The target is a survivin-like protein from a sponge of the group Heteroscleromorpha, and the sequence may be one domain of a longer chain. Its site combines a largely acidic helical stretch with a neighbouring patch of strand, loop and helix. The binder is an antibody Fv. Structures are computed, and every change in binding reflects how a structure prediction model rates the interface, not a measurement.

Target: MANTYESCDRVKEKGALYLVEDRAQTFVGSNWPFESGPCTPLKMAEAGFYYCGSAQTPDWVRCAVCHQDMEGWEESDNPRDEHKRCQPGCDYLKLKDPYTITVGDILDLEKAAYEHYIRQEGDKLSADLDEMVGDMREQLVNAEKTRTS

Starting Fv: VH: DVQLQESGPSLVKPSQTLSLTCSVTGDSISLLDWSWIRKFPGNRLEYMGYVSYDGKLFYNPSLKSRISITRDTSKNQYYLDLNSVTTEDTATYYCANERLYYWGQGTLVTVSA VL: DIVLTQSPATLSVTPGNSVSLSCRASQSVNERLHWYQQKSHESPRLLIKYARESMSGIPSRFRGRGRGTRFRLSINSVETEDFGMYFCQQRYSELRTFGGGTKLEIK

Predicted structure:
């Protein structure tokens, strides 16, 4: 079965986005709808998000570390609070200060990002396999019925 | 064409056991997993549980002390028993496959004195 | 239990206009969020599985989006046959749960 989930090409072209300023840059010239309040591009970047959206999905973002996708933002949302509610185990959220990360921090985040990616891909494959097995069981039942009738 | 049909009493008295049958035609249940779901007045849906083809069971914890799901592959049927019912168990009951892709027509069961 | 909160509870629309229905999960369900339609006196009908994958025979005006805790079902250019109840449902946990539903009605 086909996965119709939209790809975020900005990650592929930007490399690793472990610095706040690099994530904030992904919002420049974008369709992000909020310029004031707690839900601004800078606040999104501070919370670990980079822009993945388009005109059709103007508020889609993704965490650079845990790869959690989020959309459906409201101007008054607190990006960090929403990130923690959705993905409390994200290693980015364990940083004390996103503006003063060490080389050791970067290496730890890079390992965590790869582990999260593998889990995400594994879940997609598991869902695909569940669908295939269900479909195959239905086909085998139909074949058995035809033989016995 | 797979057809699912719930059957059983439409009226049950409080404290009694509600017993429903799901009859499957057009397909064998021997390799498939099957579920019961109910819809309360006011459009609230509740998943009740499933029985797998190899006999594994899952029950909604809110119902675990009162619910039993069983099957008989020779009759191509599976069953729901809900003990000690109250008026709060009044609902439309559906059988469906485990993935919830195919649903029966539903049967309304009213629990009243 | 994973709680699914749907909004709005009722959505009145004139045919031809587009709408978006919201479903929020109390915790991440990844992409294991499904959308059902139920018209009066009918059983639920699966429209979208795994957040965005349309079932066979579903009109392309229905599109699903989201991952994690926030999901949307969009209906572009609503037709008279689209009126009814819409439910989201998660199959991430063994205990499946449903949203409270959104009633789509004619304005």
């Amino acid at each position: 079965m086909a996965n119709t989930y939209e790809s975020c090409d900005r990650v592929k072209e930007k490399g690793a986005l472990y610095l706040v300023e690099d994530r904030a840059q992904t919002f420049v010239g974008s369709n992000w709808p909020f310029e004031s309040g707690p839900c601004t591009p800078l606040k999104m970047a501070e919370a670990g998000f980079y822009y993945c959206g388009s005109a059709q999905t103007p508020d889609w973002v993704r965490c650079a570390v845990c790869h959690q996708d989020m959309e459906g933002w409201e101007e008054s949302d607190n990006p960090r609070d929403e990130h923690k509610r959705c993905q409390p185990g994200c290693d980015y959220l364990k940083l004390k200060d996103p503006y003063t990360i060490t080389v050791g921090d970067i290496l730890d985040l890079e390992k965590a990002a790869y582990e999260h990616y593998i889990r995400q891909e594994g879940d997609k494959l598991s869902a695909d396999l569940d669908e295939m097995v269900g479909d195959m069981r239905e086909q085998l039942v139909n074949a058995e019925k035809t033989r016995t009738s | 064409d797979v057809q699912l049909q719930e059957s059983g009493p439409s009226l049950v008295k409080p404290s009694q056991t509600l017993s429903l049958t799901c009859s499957v035609t057009g397909d064998s249940i021997s390799l498939l997993d099957w579920s019961w779901i109910r819809k309360f007045p006011g459009n609230r849906l509740e998943y009740m549980g499933y029985v797998s083809y190899d006999g594994k069971l899952f029950y909604n914890p809110s119902l675990k002390s009162r619910i039993s799901i069983t099957r008989d592959t020779s009759k191509n049927q599976y069953y729901l028993d809900l003990n000690s019912v109250t008026t709060e168990d009044t609902a439309t009951y559906y059988c469906a496959n485990e993935r919830l892709y195919y649903w029966g027509q539903g049967t309304l069961v009213t629990v009243s004195a | 239990d994973i709680v699914l909160t749907q909004s709005p509870a009722t959505l009145s629309v004139t045919p031809g206009n587009s709408v978006s229905l919201s479903c929020r999960a109390s915790q991440s369900v990844n992409e294991r969020l499904h959308w059902y339609q139920q018209k009066s006196h009918e059983s639920p009908r699966l429209l979208i599985k795994y957040a965005r994958e349309s079932m066979s025979g579903i009109p392309s005006r229905f599109r699903g989006r989201g991952r994690g805790t926030r999901f949307r079902l969009s209906i572009n250019s609503v037709e008279t046959e689209d009126f009814g109840m819409y439910f989201c449902q998660q199959r991430y946990s063994e205990l499946r749960t449903f949203g409270g539903g959104t009633k789509l009605e004619i304005k």

Numbering is sequential along each chain, not by an antibody scheme. Binder residues and edits are marked VH or VL, and unmarked residues belong to the target. In the starting design, the first lead, VH lies against the helix from E131 to K145. VL meets D123 to E131 through its CDRs, and the patch from D69 to C86 mainly through its framework.

The first mutant is VH Y101D + VL R52K + VL E53Q. In CDR-H3, VH Y101 packs against and hydrogen-bonds to E131, while the two CDR-L2 residues have no stable contact. Predicted affinity falls. VH D101 loses the hold on E131 and puts a negative charge near E138, and the new VL residues still make no lasting contact. Repulsion is a likely cause, though the three edits are not separated.

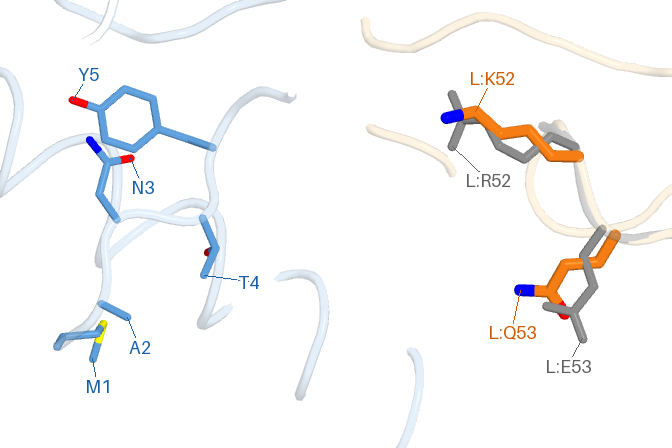
VL R52K + VL E53Q beside target M1 to Y5, with old side chains in gray, new ones in orange and target residues in blue. Dashes in these pictures mark polar contacts in a single prediction; the text counts only contacts that most of the models share.

VH D27W replaces a CDR-H1 aspartate that rests against V141. Predicted binding is stronger, and this mutant becomes the current lead. The tryptophan packs on both E138 and V141 and hydrogen-bonds to N142, and the backbone of VH L31 gains a hydrogen bond to R137, although a few contacts elsewhere are lost. A broad ring with a hydrogen-bond donor probably suits this partly nonpolar helix face better than a small acid does.

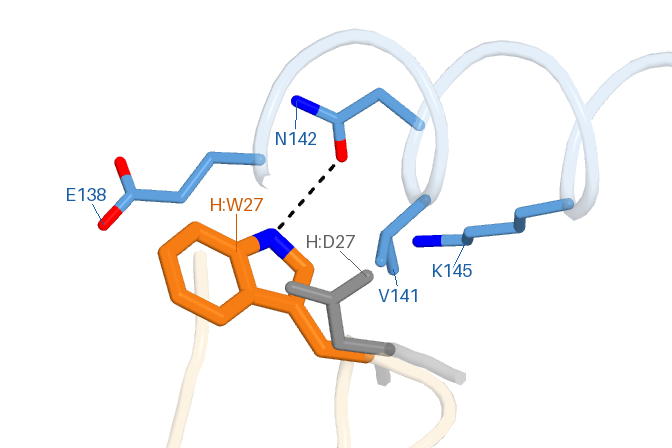
VH D27W with target E138, V141, N142 and K145.

VL E31Q alters a CDR-L1 glutamate that, in the current lead, packs on K124 but lies close to the like-charged E6. Computed binding goes up, so the edit is carried forward. The glutamine has no stable contact of its own, but nearby VL S28 now engages Q68 and C86. The benefit plausibly comes from removing a repulsive charge while keeping the side chain's size.

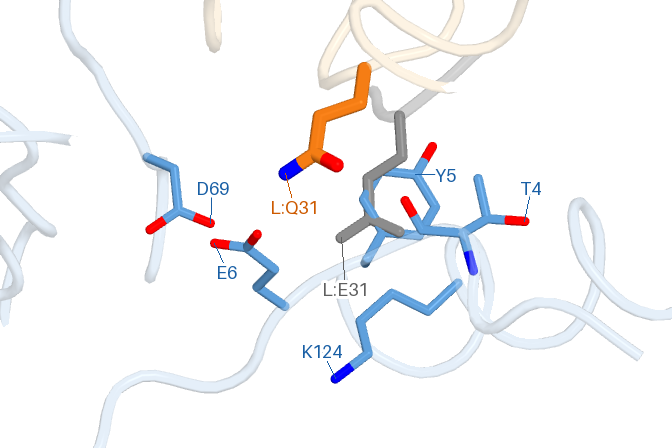
VL E31Q with target T4 to E6, D69 and K124.

The next mutant is VH R99P + VL Q31N + VL R32F. In CDR-H3, VH R99 forms salt bridges with E131, D135 and E138 and packs on G134. In CDR-L1, VL Q31 has no stable contact, while VL R32 pairs with D123 and D130, hydrogen-bonds to the D123 backbone and packs on A127. Predicted affinity falls sharply. The model cannot place this mutant reliably, so its contacts are unknown. Removing two arginines from an acidic surface could be responsible, as could a proline distorting CDR-H3.

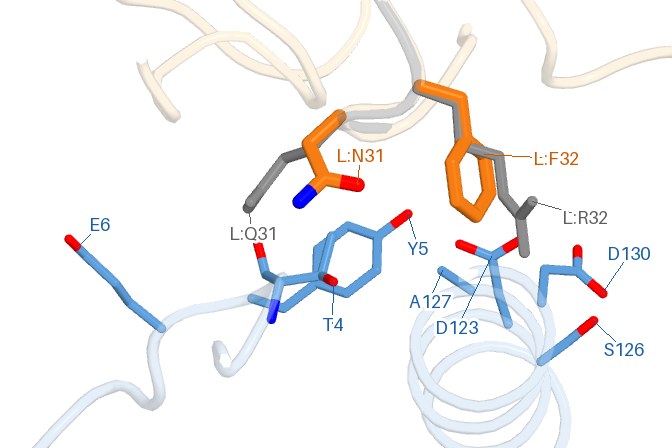
VL Q31N + VL R32F, laid onto the current lead's pose, with target residues including E6, D123, A127 and D130.

VL R32H changes only the arginine that engages D123, A127 and D130. Predicted binding is weaker. The histidine merely grazes D123 and A127, and VL S28 loses its hydrogen bonds to Q68 and C86. Being shorter and mostly uncharged, histidine seems unable to span this acidic stretch as arginine does.

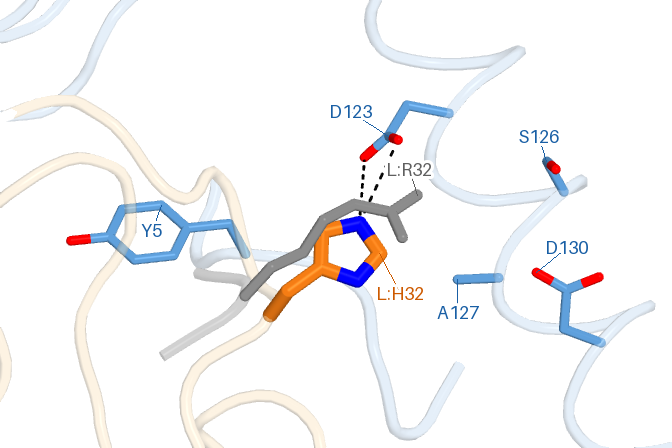
VL R32H with target Y5, D123, S126, A127 and D130.

In VH I29V + VL S28G + VL L95P, only the CDR-L1 serine has stable contacts beforehand: it hydrogen-bonds to Q68, packs on C86 and shares a backbone hydrogen bond with C86. The other two lie in CDR-H1 and CDR-L3. Predicted affinity rises, and all three edits join the current lead. VL G28 keeps just the backbone bond, while VH V29 and VL P95 make no lasting contact. Framework residues VL R67 and VL G68 gain backbone hydrogen bonds to E71 and D69, respectively, though VL R32 loses its salt bridge to D123 and its packing on A127. Glycine may let the main chains settle closer, but no edit can be credited alone.

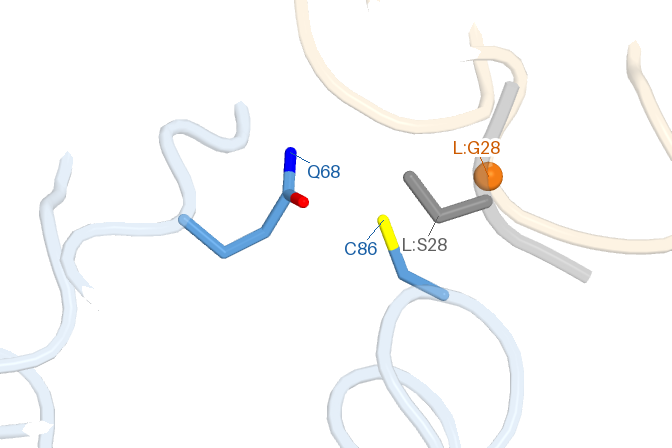
VL S28G with target Q68 and C86.

VH S28T adds a methyl group to a CDR-H1 serine that only brushes V141. Computed binding holds level, and the current lead stays. Threonine makes the same marginal contact, suggesting that this position is peripheral.

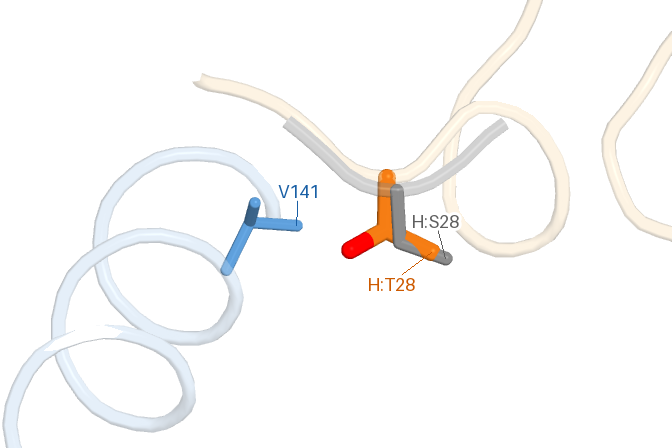
VH S28T with target V141.

VL G28D puts an acid in place of the glycine whose backbone bonds to C86. Computed binding goes down. The aspartate keeps that bond, packs on C86 and hydrogen-bonds to Q68, much as serine did, so the contacts do not explain the loss. The cost may lie in reduced backbone freedom or in added negative charge.

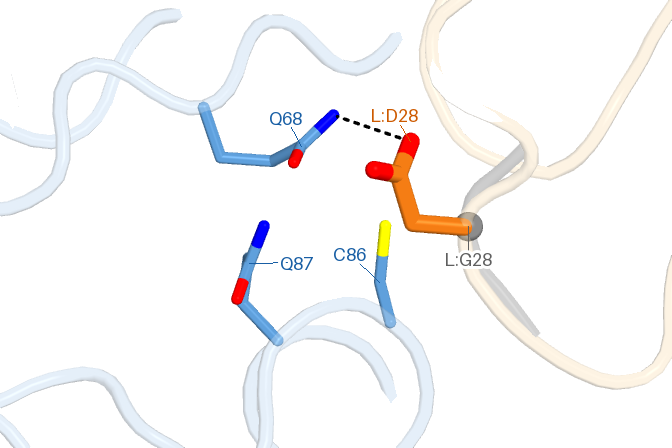
VL G28D with target Q68, C86 and Q87.

VL R52Y replaces a CDR-L2 arginine that, in the current lead, forms a salt bridge with E6. Predicted affinity is essentially unchanged, and the edit is not kept. The tyrosine only skims A2 and N3, so the bridge appears to contribute little.

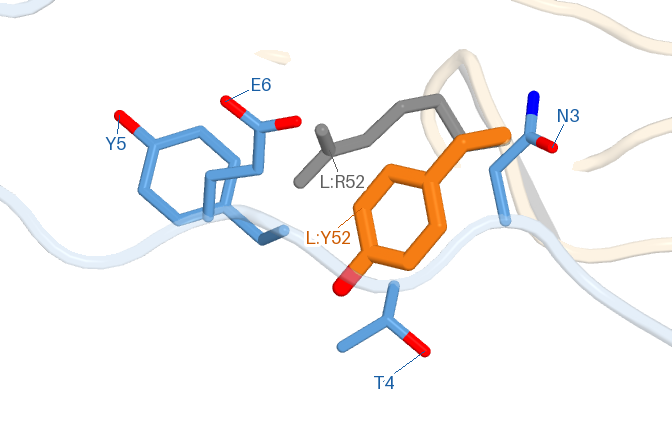
VL R52Y with target N3 to E6.

VH W27L + VH Y53L + VL G28F alters the tryptophan on E138, V141 and N142, a CDR-H2 tyrosine that packs on R137, and the glycine bonded to C86. Predicted binding is far weaker. VH L27 reaches only V141, VH L53 still packs on R137, and VL F28 lies against Q68 and C86 without the backbone bond. VH L31 also loses its bond to R137, and VH R99 its bridges to D135 and E138. Both ends of the interface seem to loosen, consistent with the single edits at VH 27 and VL 28, though each edit's share is unknown.

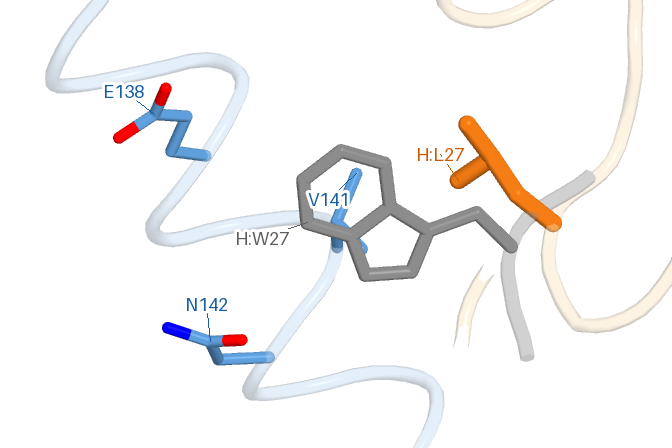
VH W27L with target E138, V141 and N142.

VH Y101I removes the CDR-H3 tyrosine's hydrogen bond to E131. Computed binding stays about the same, leaving the current lead in place. Isoleucine makes only a glancing contact with E138. The bond thus looks dispensable, which suggests that any harm from the earlier aspartate came from its charge.

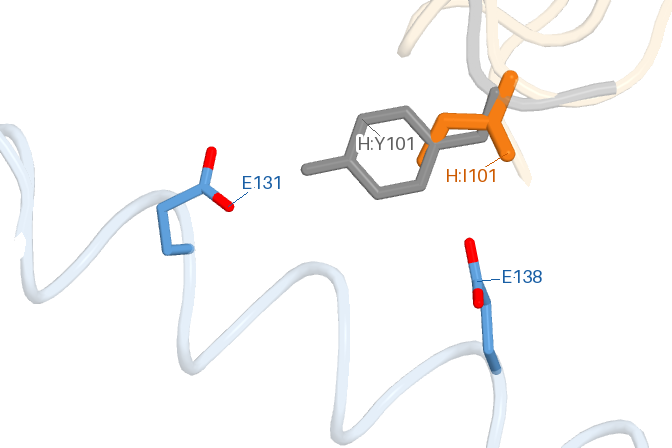
VH Y101I with target E131 and E138.

VL R52Q offers a neutral polar substitute for the arginine paired with E6. Predicted affinity neither rises nor falls appreciably, and the edit is dropped. The glutamine scarcely reaches E71, while VL R65 gains a salt bridge to E71 and VL K49 packs on E131. As with tyrosine, the E6 bridge seems unnecessary.

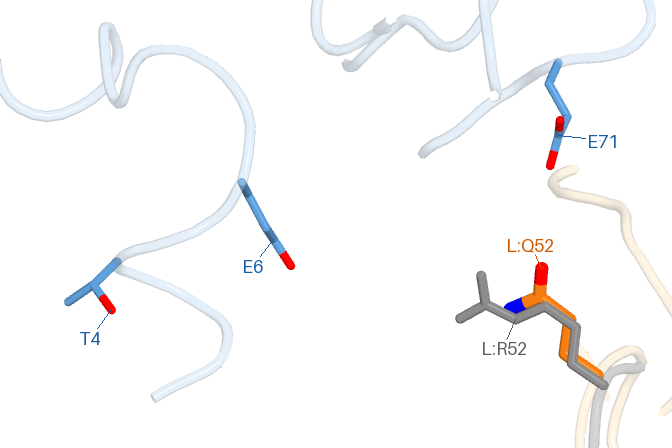
VL R52Q with target T4, E6 and E71.

VH L31M + VH D33E + VL Y50R changes three contacting residues. In CDR-H1, VH L31 packs on V141 and bonds through its backbone to R137, and VH D33 forms a salt bridge with R137. In CDR-L2, VL Y50 packs on A2 and E131 and hydrogen-bonds to E131. Predicted binding is comparable to that of the current lead, which stands. The methionine keeps only the V141 contact, the glutamate has no stable partner, and VL R50 pairs with D128. That new bridge may offset the losses.

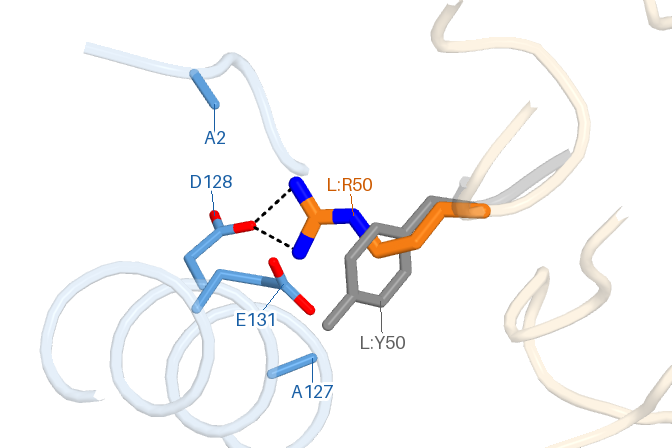
VL Y50R with target A2, A127, D128 and E131.

VH R99N + VH Y101R + VL Y50G replaces the arginine bridging E131, D135 and E138, along with both tyrosines that hydrogen-bond to E131. Computed binding changes little, and the edits are not kept. VH N99 just grazes E138 and VL G50 has no stable contact, but VH R101 forms a salt bridge with E138. Around R137, the bonds from VH L31 and VH D33 give way to one from VH Y53. VH R99 is therefore replaceable in this setting, perhaps because CDR-H3 retains a positive charge.

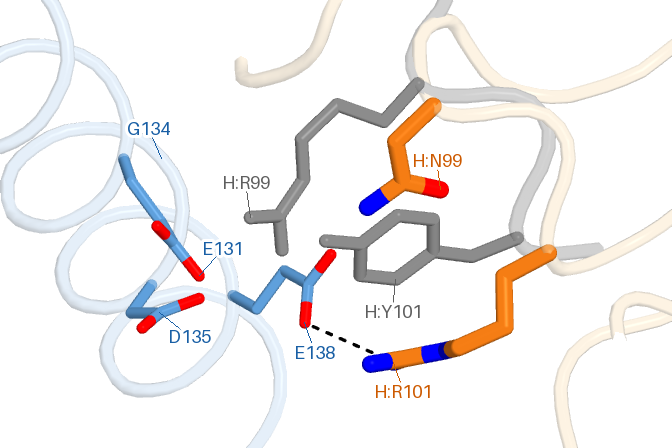
VH R99N + VH Y101R with target E131, G134, D135 and E138.

The best design overall carries VH D27W + VH I29V + VL S28G + VL E31Q + VL L95P. Its predicted binding is far stronger than that of the starting Fv, and its interface is modelled with confidence.

Final Fv: VH: DVQLQESGPSLVKPSQTLSLTCSVTGWSVSLLDWSWIRKFPGNRLEYMGYVSYDGKLFYNPSLKSRISITRDTSKNQYYLDLNSVTTEDTATYYCANERLYYWGQGTLVTVSA VL: DIVLTQSPATLSVTPGNSVSLSCRASQGVNQRLHWYQQKSHESPRLLIKYARESMSGIPSRFRGRGRGTRFRLSINSVETEDFGMYFCQQRYSEPRTFGGGTKLEIK

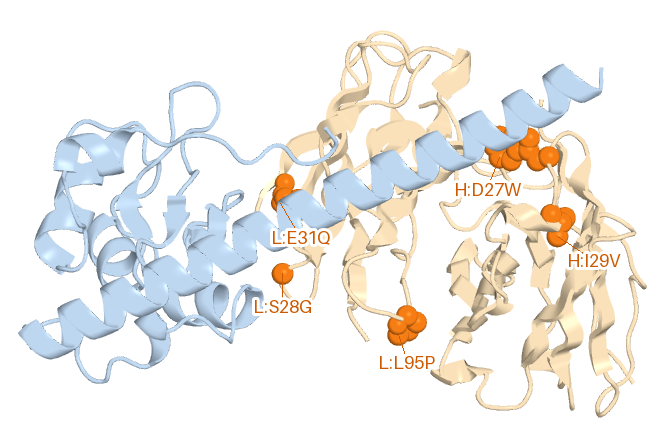
The final complex, with the target in pale blue, the binder in pale orange and side chains that differ from the start as orange spheres.

Against this target, the predictions favor a large aromatic residue, here tryptophan, at VH 27 to cover E138, V141 and N142. They favor arginine at VL 32 near D123, a neutral residue at VL 31 near E6, and glycine over aspartate at VL 28 beside C86. A positive charge in CDR-H3 facing the acids from E131 to E138 also appears useful, whether at VH 99 or, with accompanying edits, at VH 101. In the modelled complex, framework arginines VL R67 and VL R70 hold the acidic patch around E71, D77 and E82, though neither is tested by an edit. VH 28 tolerates threonine, VH 101 isoleucine, and VL 52 tyrosine or glutamine. The predictions disfavor acids at VL 28, VL 31 and probably VH 101, as well as combinations that remove both VH R99 and VL R32, or that shrink VH W27 while adding bulk at VL 28.